Scientist: The target is the bromodomain of histone acetyltransferase KAT2A: KDPDQLYTTLKNLLAQIKSHPSAWPFMEPVKKSEAPDYYEVIRFPIDLKTMTERLRSRYYVTRKLFVADLQRVIANCREYNPPDSEYCRCASALEKFFYFKLKEG

The starting antibody Fv, numbered sequentially along each chain, is: VH: QVQLVQSGAEVKKPGSSVKVSCKASGYTFTNYAISWVRQAPGQGLEWIGGIYLRDGRTNYNAKFQGRVTITVDKSTTTAYMELSSLRSEDTAVYFCARLESPRSVGGMDVWGQGTTVTVSS VL: DIQMTQSPSSLSASVGDRVTITCKASQSINKWVAWYQQKPGKAPKFLIYAASNRASGVPDRFSGSGSGTDFTLTISSLQPEDFATYFCQQSYRYPRTFGQGTKLEIK

Predicted starting complex, target first:
């Protein structure tokens, strides 16, 4: 409701997400040297560093925008990687965690 | 340069165990998974299992489940594969290999030189 | 387990020939196939990943294609160093599985 209250809430939530043991694949933009075809397959890339920058710039004027970016982190992972991959396993664990945290508050 | 160097050849009796080491260098060890693959004489390649280094999670081919253990020592950047209850059909060259990219599960881009394990009475 | 069936099991060819090796998966694996070259006494060498991407340092005469169940490795003009055994490998599901190999021999 209050913009500063929303900012603080999202800042704390994003910090918890980034600290999760399964967050490591999503901490920074995918490097082309690590996945040469990534940006041909994934049209709307997003990562936790970019989300941190968006938070700082006050892009997240609603909770809905924040959740949409989180959902895209997970969806991009499932689009690019095989379902049995370590990256998809991390995506599922992280997804479960952040939906739990969103329900708390 | 990126390199995987394996321990030397082993001759073992049936029923014993073997532990092969795989020393990694030239890259950030914890960013890549390690797989183990074997090749019996004149045969194709057989995936044994692998380990994801960030959380230590292993996956094993069910054929070897219960006989194989894959571990790592992050301080020495060394992976290990131990195969127990050896049989003559376990005679093979055992390779360690790095997965192609921290984000990719597509292939094994760097291979060790192989370790010959001979199981004979 | 996902079976990978290569064809042919062996072939003879001359330097300069175009050769094609196929690999068929027992179920759809999207693009998650890799190809390797192996010479006697050596570890496999990584050639192709995700069906069509050349690994670093692999000559452009090597190309891969396919999706779903049918995959192809093509060598457009054979060189003397290309005579080897070639393997496909799926990384879609555990356990990871390899094709039985294709031995490419000099005519």
């Amino acid at each position: 409701k209050d913009p500063d209250q929303l900012y603080t809430t999202l800042k704390n939530l994003l910090a918890q997400i980034k600290s999760h043991p399964s967050a490591w694949p999503f901490m920074e933009p995918v490097k082309k040297s690590e996945a040469p075809d990534y940006y041909e397959v994934i049209r709307f890339p997003i990562d936790l560093k970019t989300m941190t920058e968006r938070l700082r710039s006050r892009y997240y004027v609603t909770r809905k925008l924040f959740v949409a970016d989180l959902q895209r982190v997970i969806a991009n992972c499932r689009e690019y990687n095989p379902p049995d991959s370590e990256y998809c396993r991390c995506a599922s664990a992280l997804e479960k965690f952040f939906y739990f945290k969103l329900k708390e508050g | 340069q990126v390199q995987l160097v394996q321990s030397g050849a082993e001759v073992k009796k049936p029923g014993s165990s073997v532990k092969v080491s795989c020393k990694a260098s030239g890259y950030t060890f914890t960013n890549y998974a390690i797989s183990w693959v074997r090749q019996a004489p004149g045969q194709g390649l057989e995936w044994i299992g692998g380990i994801y280094l960030r959380d230590g999670r292993t996956n094993y081919n069910a054929k070897f489940q219960g006989r194989v253990t894959i571990t790592v020592d992050k301080s020495t950047t060394t992976a290990y594969m131990e195969l127990s209850s050896l049989r003559s059909e376990d005679t093979a060259v055992y390779f360690c290999a790095r997965l192609e990219s921290p984000r990719s599960v597509g292939g094994m881009d760097v291979w060790g030189q192989g370790t010959t394990v001979t199981v004979s009475s | 387990d996902i079976q990978m069936t290569q064809s042919p099991s062996s072939l003879s060819a001359s330097v300069g020939d175009r050769v094609t090796i196929t690999c068929k998966a027992s179920q759809s694996i999207n693009k998650w196939v890799a190809w390797y070259q192996q010479k006697p006494g050596k570890a496999p060498k990584f050639l192709i990943y995700a069906a069509s991407n050349r690994a670093s340092g692999v000559p452009d005469r090597f190309s891969g294609s396919g999706s779903g169940t049918d995959f192809t490795l093509t060598i457009s003009s054979l060189q003397p160093e290309d005579f080897a055994t070639y393997f496909c490998q799926q990384s879609y599901r555990y356990p990871r599985t390899f094709g039985q190999g294709t031995k490419l021999e000099i005519k």

All structures and binding outcomes here are predictions from modeled interfaces, not measurements.

The first candidate combines Y to N at heavy position 52, R to Y at heavy 103 and Y to K at light 94. What happens?

Colleague: Together they are predicted to impair binding. Originally, heavy Y52 rests against target E86, heavy R103 against target V30 and Y87, and light Y94 against target D84. The candidate has no reliable pose, and no single mutation can be blamed.

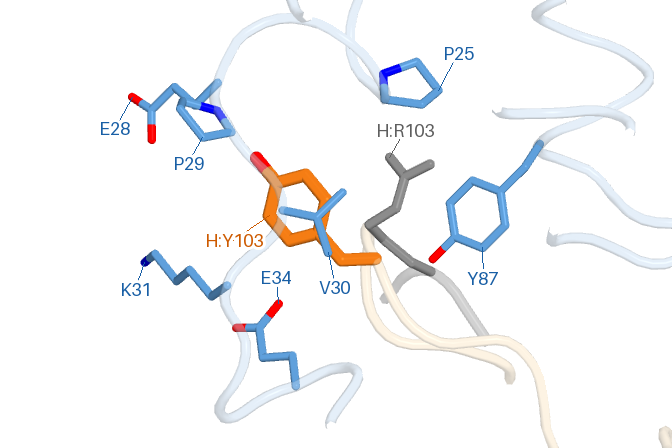
Heavy R to Y at 103 near target P25, V30 and Y87, with the old side chain gray, the new orange and target residues blue. Each close-up shows one of several predicted models, with close polar atoms joined by dashes; only those that persist from model to model count as bonds in the text.

Scientist: What about Y to L at light position 92, in CDR-L3?

Colleague: That is predicted to impair binding severely. The tyrosine lies against target P83, whereas leucine yields no dependable pose. Aromatic rings stack well on proline, which may be what is lost.

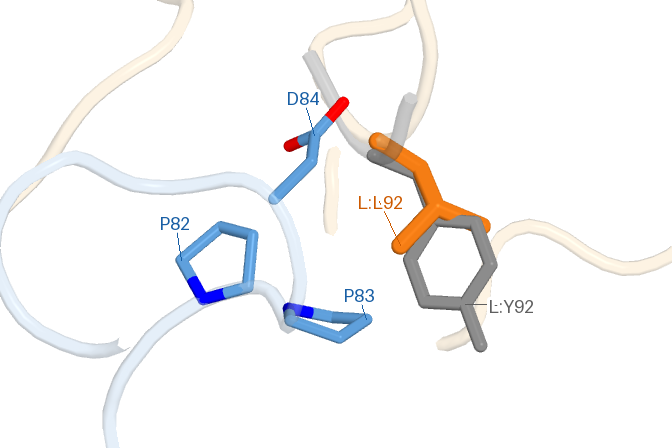
Light Y to L at 92, beside target P82, P83 and D84.

Scientist: And K to L at light position 31, in CDR-L1?

Colleague: Predicted binding is about the same. The salt bridge to target D37 disappears, but new contacts may compensate, including one between heavy D55 and target R89. The baseline keeps lysine.

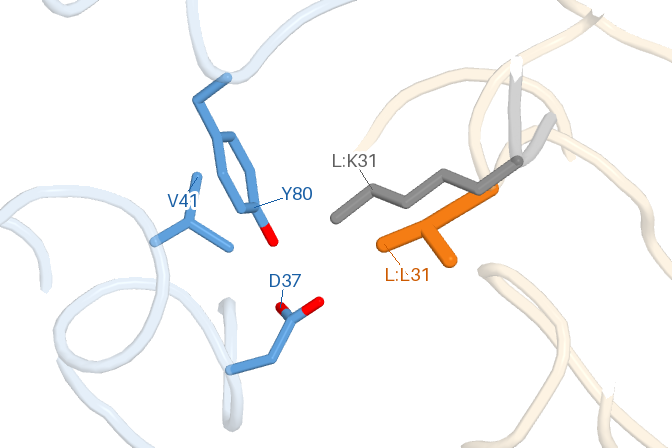
Light K to L at 31, near target D37 and Y80.

Scientist: Y to H at heavy position 52, in CDR-H2?

Colleague: Little change in binding is predicted, so tyrosine stays. Histidine still touches target E86 and adds a hydrogen bond to it, but light K31 loses its salt bridge.

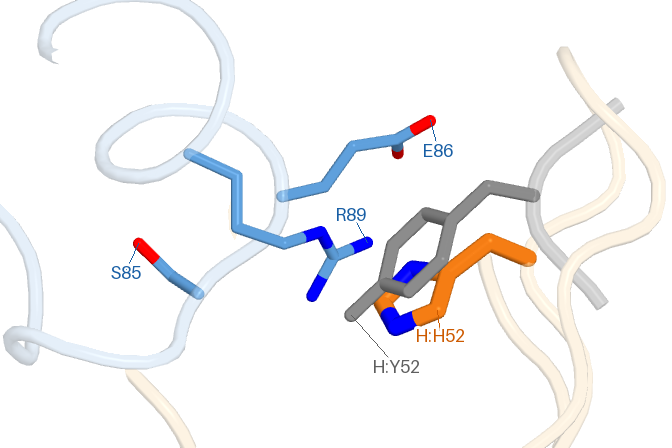
Heavy Y to H at 52, near target E86 and R89.

Scientist: In the same loop, R to D at heavy position 57?

Colleague: This is predicted to improve binding. Arginine puts a positive charge beside target R89, while aspartate forms a salt bridge with it, as heavy D55 now does too. Relieving the repulsion probably helps. This becomes the baseline.

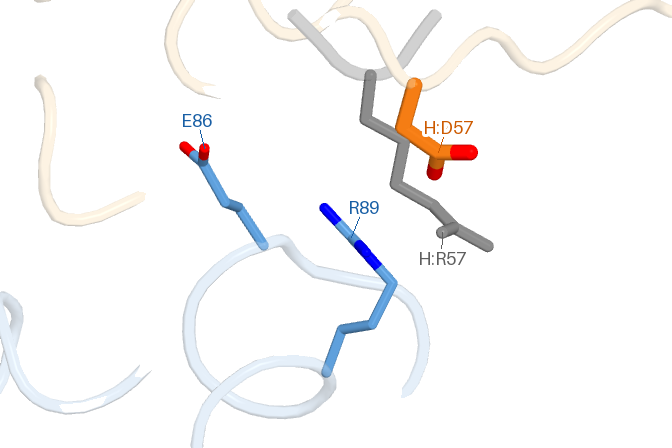
Heavy R to D at 57, near target E86 and R89.

Scientist: How does S to F at light position 91 fare?

Colleague: It is predicted to impair binding, with some doubt, and is dropped. Both residues only graze target P82, so local contacts explain little, though light K31 loses its bridge to target D37.

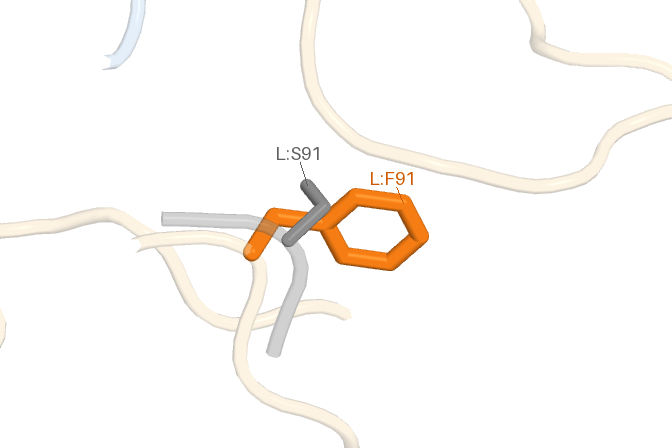
Light S to F at 91, with no target residue close enough to draw.

Scientist: G to E at heavy position 106, in CDR-H3?

Colleague: The mutation is predicted to improve binding and joins the baseline. Glycine makes no lasting contact, whereas glutamate reaches target S85 and hydrogen-bonds to the backbone of target E86. That extra reach plausibly explains the gain.

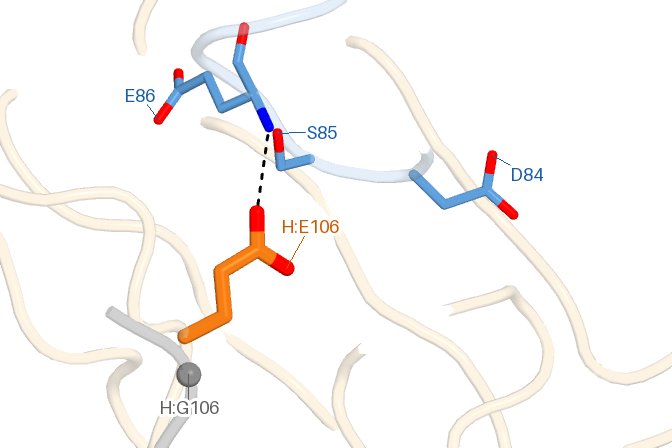
Heavy G to E at 106 near target S85 and E86, with the old binder overlaid on the new pose.

Scientist: Suppose the heavy chain takes D to Y at position 57, P to A at 102 and R to P at 103?

Colleague: The trio is predicted to improve binding. Heavy Y57 stays against target R89 without the salt bridge, and heavy A102 gives up a backbone hydrogen bond to target Y87. Where heavy R103 touches target V30, E34 and Y87, proline nestles against target Y80 and Y87, an aromatic surface that may suit its ring. All three enter the baseline, though their separate shares are unclear.

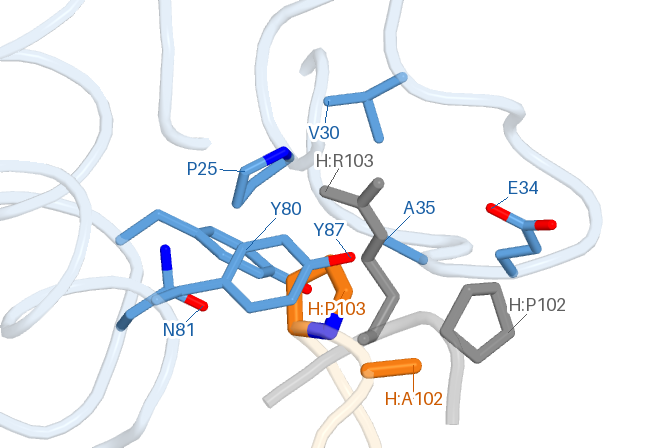
Heavy R to P at 103 and P to A at 102, near target E34, Y80 and Y87.

Scientist: R to N at light position 93?

Colleague: It is predicted to impair binding. Arginine lies along target P83 and pairs with the negative charge of target D84. The shorter, neutral asparagine hardly reaches either, which likely explains the loss.

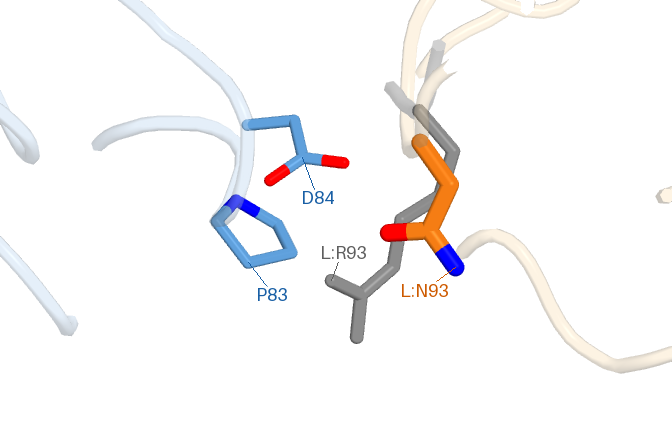
Light R to N at 93, beside target P83 and D84.

Scientist: Y to Q at heavy position 57?

Colleague: Glutamine is predicted to impair binding. Both residues touch target R89, but a flat ring may support arginine's guanidinium group better than a flexible amide does.

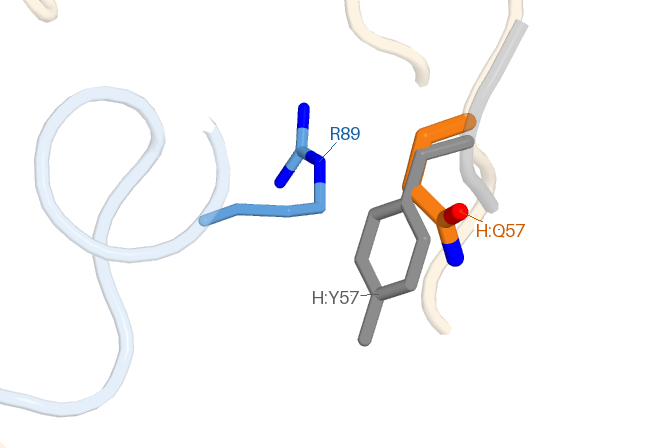
Heavy Y to Q at 57, beside target R89.

Scientist: What of P to I at heavy position 103, W to L at light 32 and Y to T at light 92?

Colleague: These are predicted to impair binding greatly, and no trustworthy pose emerges. In the baseline, heavy P103 meets target Y80 and Y87, light W32 covers target Y80 through P82, and light Y92 covers target P82 and P83. Removing three rings may strip away too much packing, though none is isolated here.

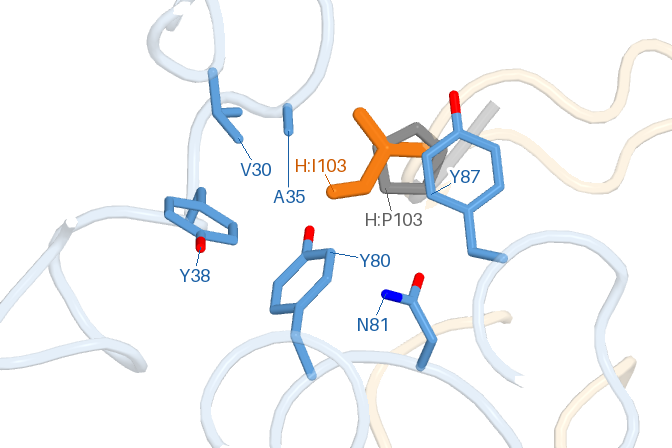
Heavy P to I at 103, near target Y80, N81 and Y87.

Scientist: Y to T at heavy position 57?

Colleague: Threonine is predicted to impair binding, even though it keeps contact with target R89 and adds a hydrogen bond. Tyrosine's broad face seems to be worth more.

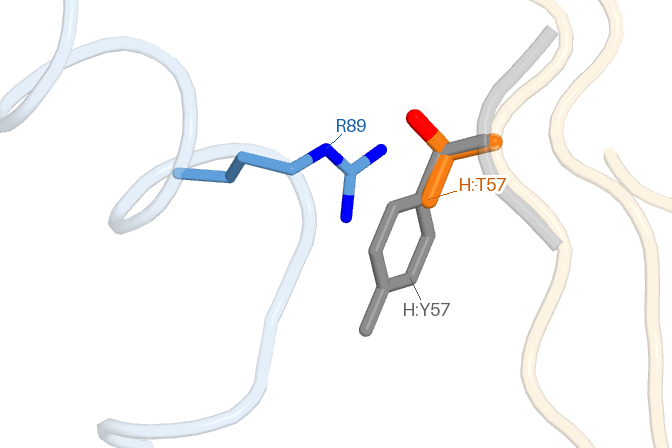
Heavy Y to T at 57, beside target R89.

Scientist: S to A at heavy position 101?

Colleague: Binding is predicted to hold steady. Alanine lacks the hydroxyl that bonds to target E86, suggesting that bond is dispensable. The baseline retains serine.

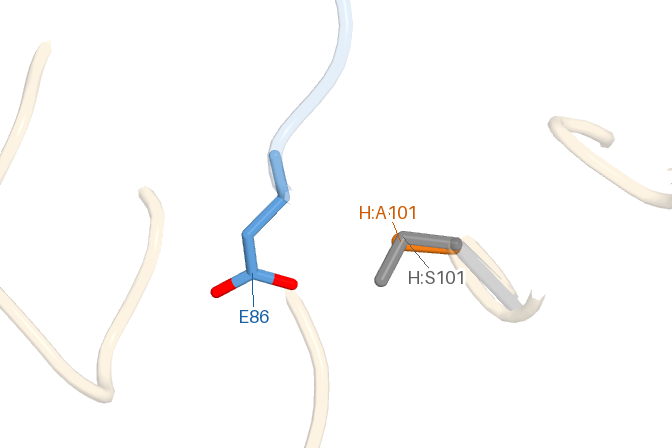
Heavy S to A at 101, beside target E86.

Scientist: Y to R at light position 94?

Colleague: That is predicted to impair binding. Arginine preserves the packing and backbone hydrogen bond with target D84 but gains no salt bridge. The cost may be indirect, since heavy P103 and light W32 both lose their packing against target Y80.

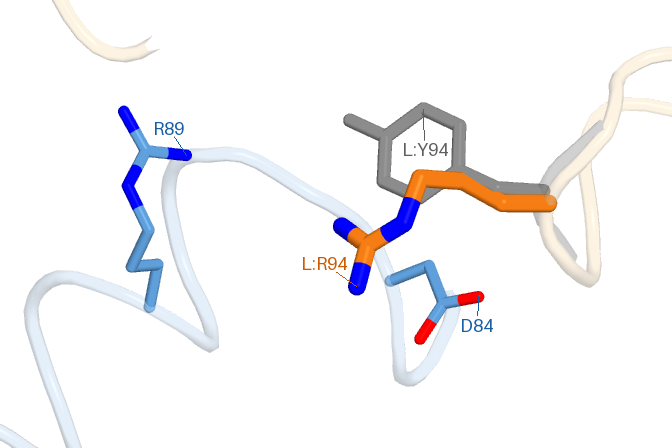
Light Y to R at 94, near target D84 and R89.

Scientist: How about S to Q at heavy position 104, with K to N at light 31 and S to M at light 91?

Colleague: The combination is predicted to impair binding. Heavy 104 leaves target E34 and A35 for V30, Y80 and Y87, apparently displacing heavy P103 from those tyrosines. Light N31 has only a hydrogen bond to target D37, replacing lysine's salt bridge there and its bond to target Y80. Light 91 still scarcely meets the target. The individual effects cannot be separated.

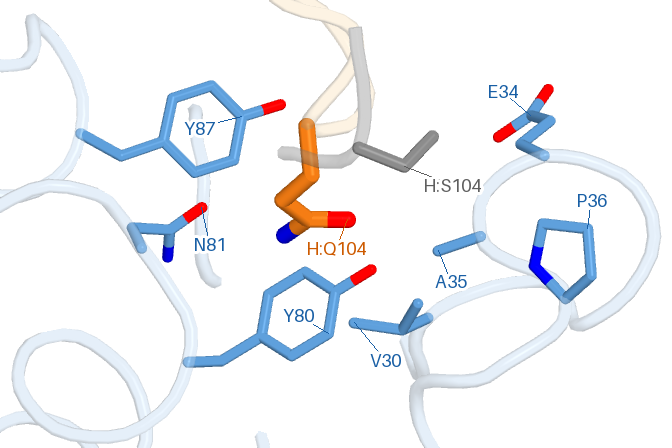
Heavy S to Q at 104, near target E34, A35, Y80 and Y87.

Scientist: Y to I at light position 92?

Colleague: Isoleucine is predicted to impair binding. It retains contact with target P82 and P83 and the backbone bond to target D84, but a branched chain may fit the prolines less well than a ring. Heavy P103 and S104 also lose some contacts.

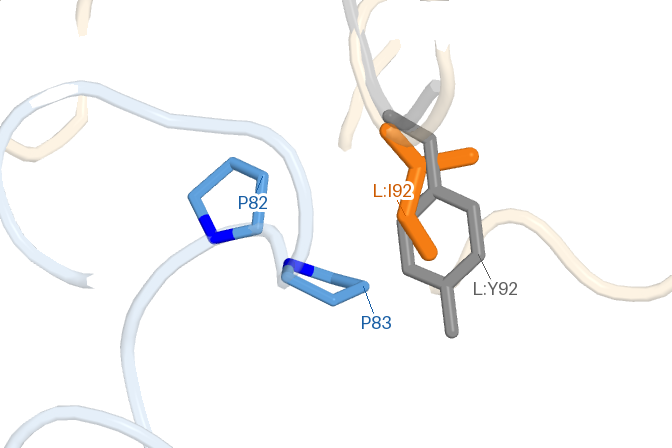
Light Y to I at 92, beside target P82 and P83.

Scientist: Y to F at light position 94?

Colleague: Predicted binding is essentially unchanged. Phenylalanine makes the same contacts with target D84, so the hydroxyl looks unnecessary. Tyrosine remains in the baseline.

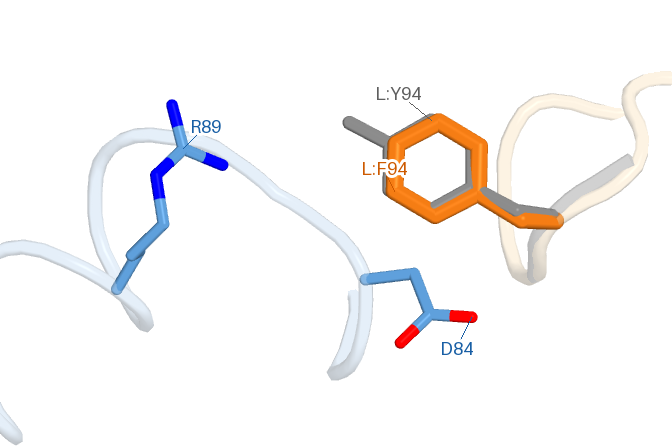
Light Y to F at 94, near target D84 and R89.

Scientist: Y to E at heavy position 57?

Colleague: This is predicted to impair binding. Glutamate touches target R89, as tyrosine does, but forms no salt bridge like the earlier aspartate's. Negative charge alone apparently cannot replace the ring.

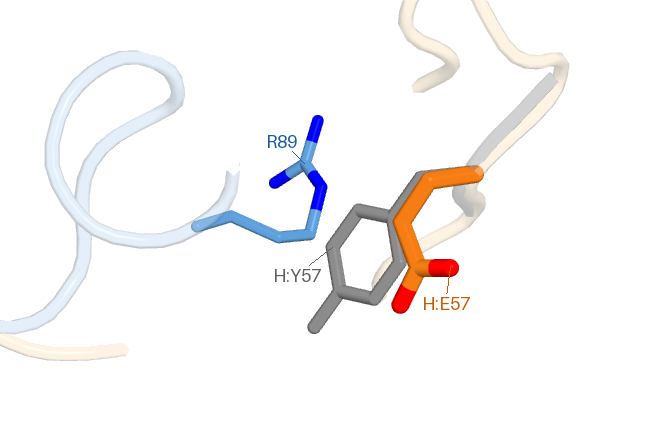
Heavy Y to E at 57, beside target R89.

Scientist: And P to R at heavy position 103?

Colleague: The prediction is for similar binding, so proline stays. Arginine loses target Y80 but keeps Y87, and it adds packing with target V30, a bond to the target P25 backbone and a salt bridge to target E34. Proline alone therefore seems unlikely to explain the earlier trio's gain.

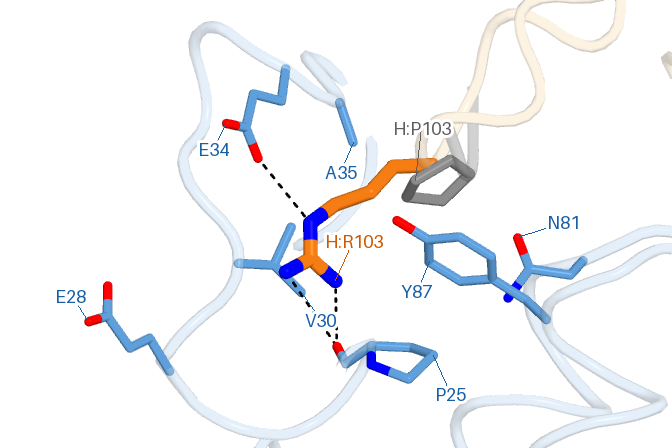
Heavy P to R at 103, near target P25, V30, E34 and Y87.

Scientist: Which candidate is best overall?

Colleague: The one with four heavy mutations: R to Y at position 57, P to A at 102, R to P at 103 and G to E at 106. Together they are predicted to improve binding greatly over the start, with a confidently modeled interface. Its sequence is: VH: QVQLVQSGAEVKKPGSSVKVSCKASGYTFTNYAISWVRQAPGQGLEWIGGIYLRDGYTNYNAKFQGRVTITVDKSTTTAYMELSSLRSEDTAVYFCARLESAPSVEGMDVWGQGTTVTVSS VL: DIQMTQSPSSLSASVGDRVTITCKASQSINKWVAWYQQKPGKAPKFLIYAASNRASGVPDRFSGSGSGTDFTLTISSLQPEDFATYFCQQSYRYPRTFGQGTKLEIK

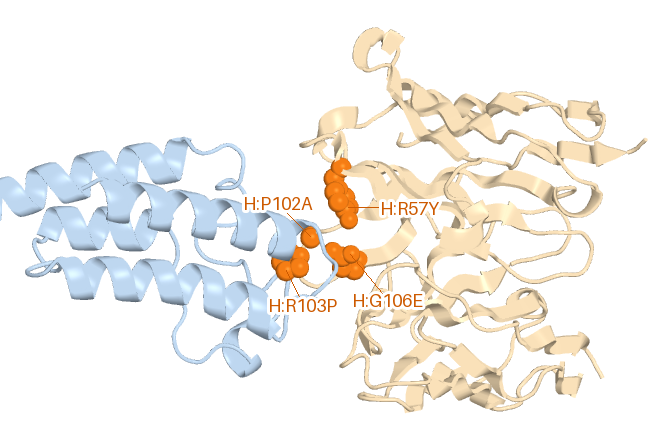
The final complex, with the target pale blue, the binder pale orange and side chains that differ from the start as orange spheres.

Scientist: So what does this target want from a binder?

Colleague: The predictions favor aromatic rings at light 32, 92 and 94 along the target's Y80 to D84 stretch, although light W32 is never varied alone, and a long, positive side chain at light 93 facing target D84. On the heavy chain, they favor tyrosine at 57 against target R89, glutamate over glycine at 106, which ends up against target P82, and either proline or arginine at 103 against target Y87.

They disfavor a positive charge at heavy 57, or trading its ring for glutamine, threonine or glutamate. On the light chain, they argue against leucine or isoleucine at 92, asparagine at 93, arginine at 94 and probably a bulky residue at 91.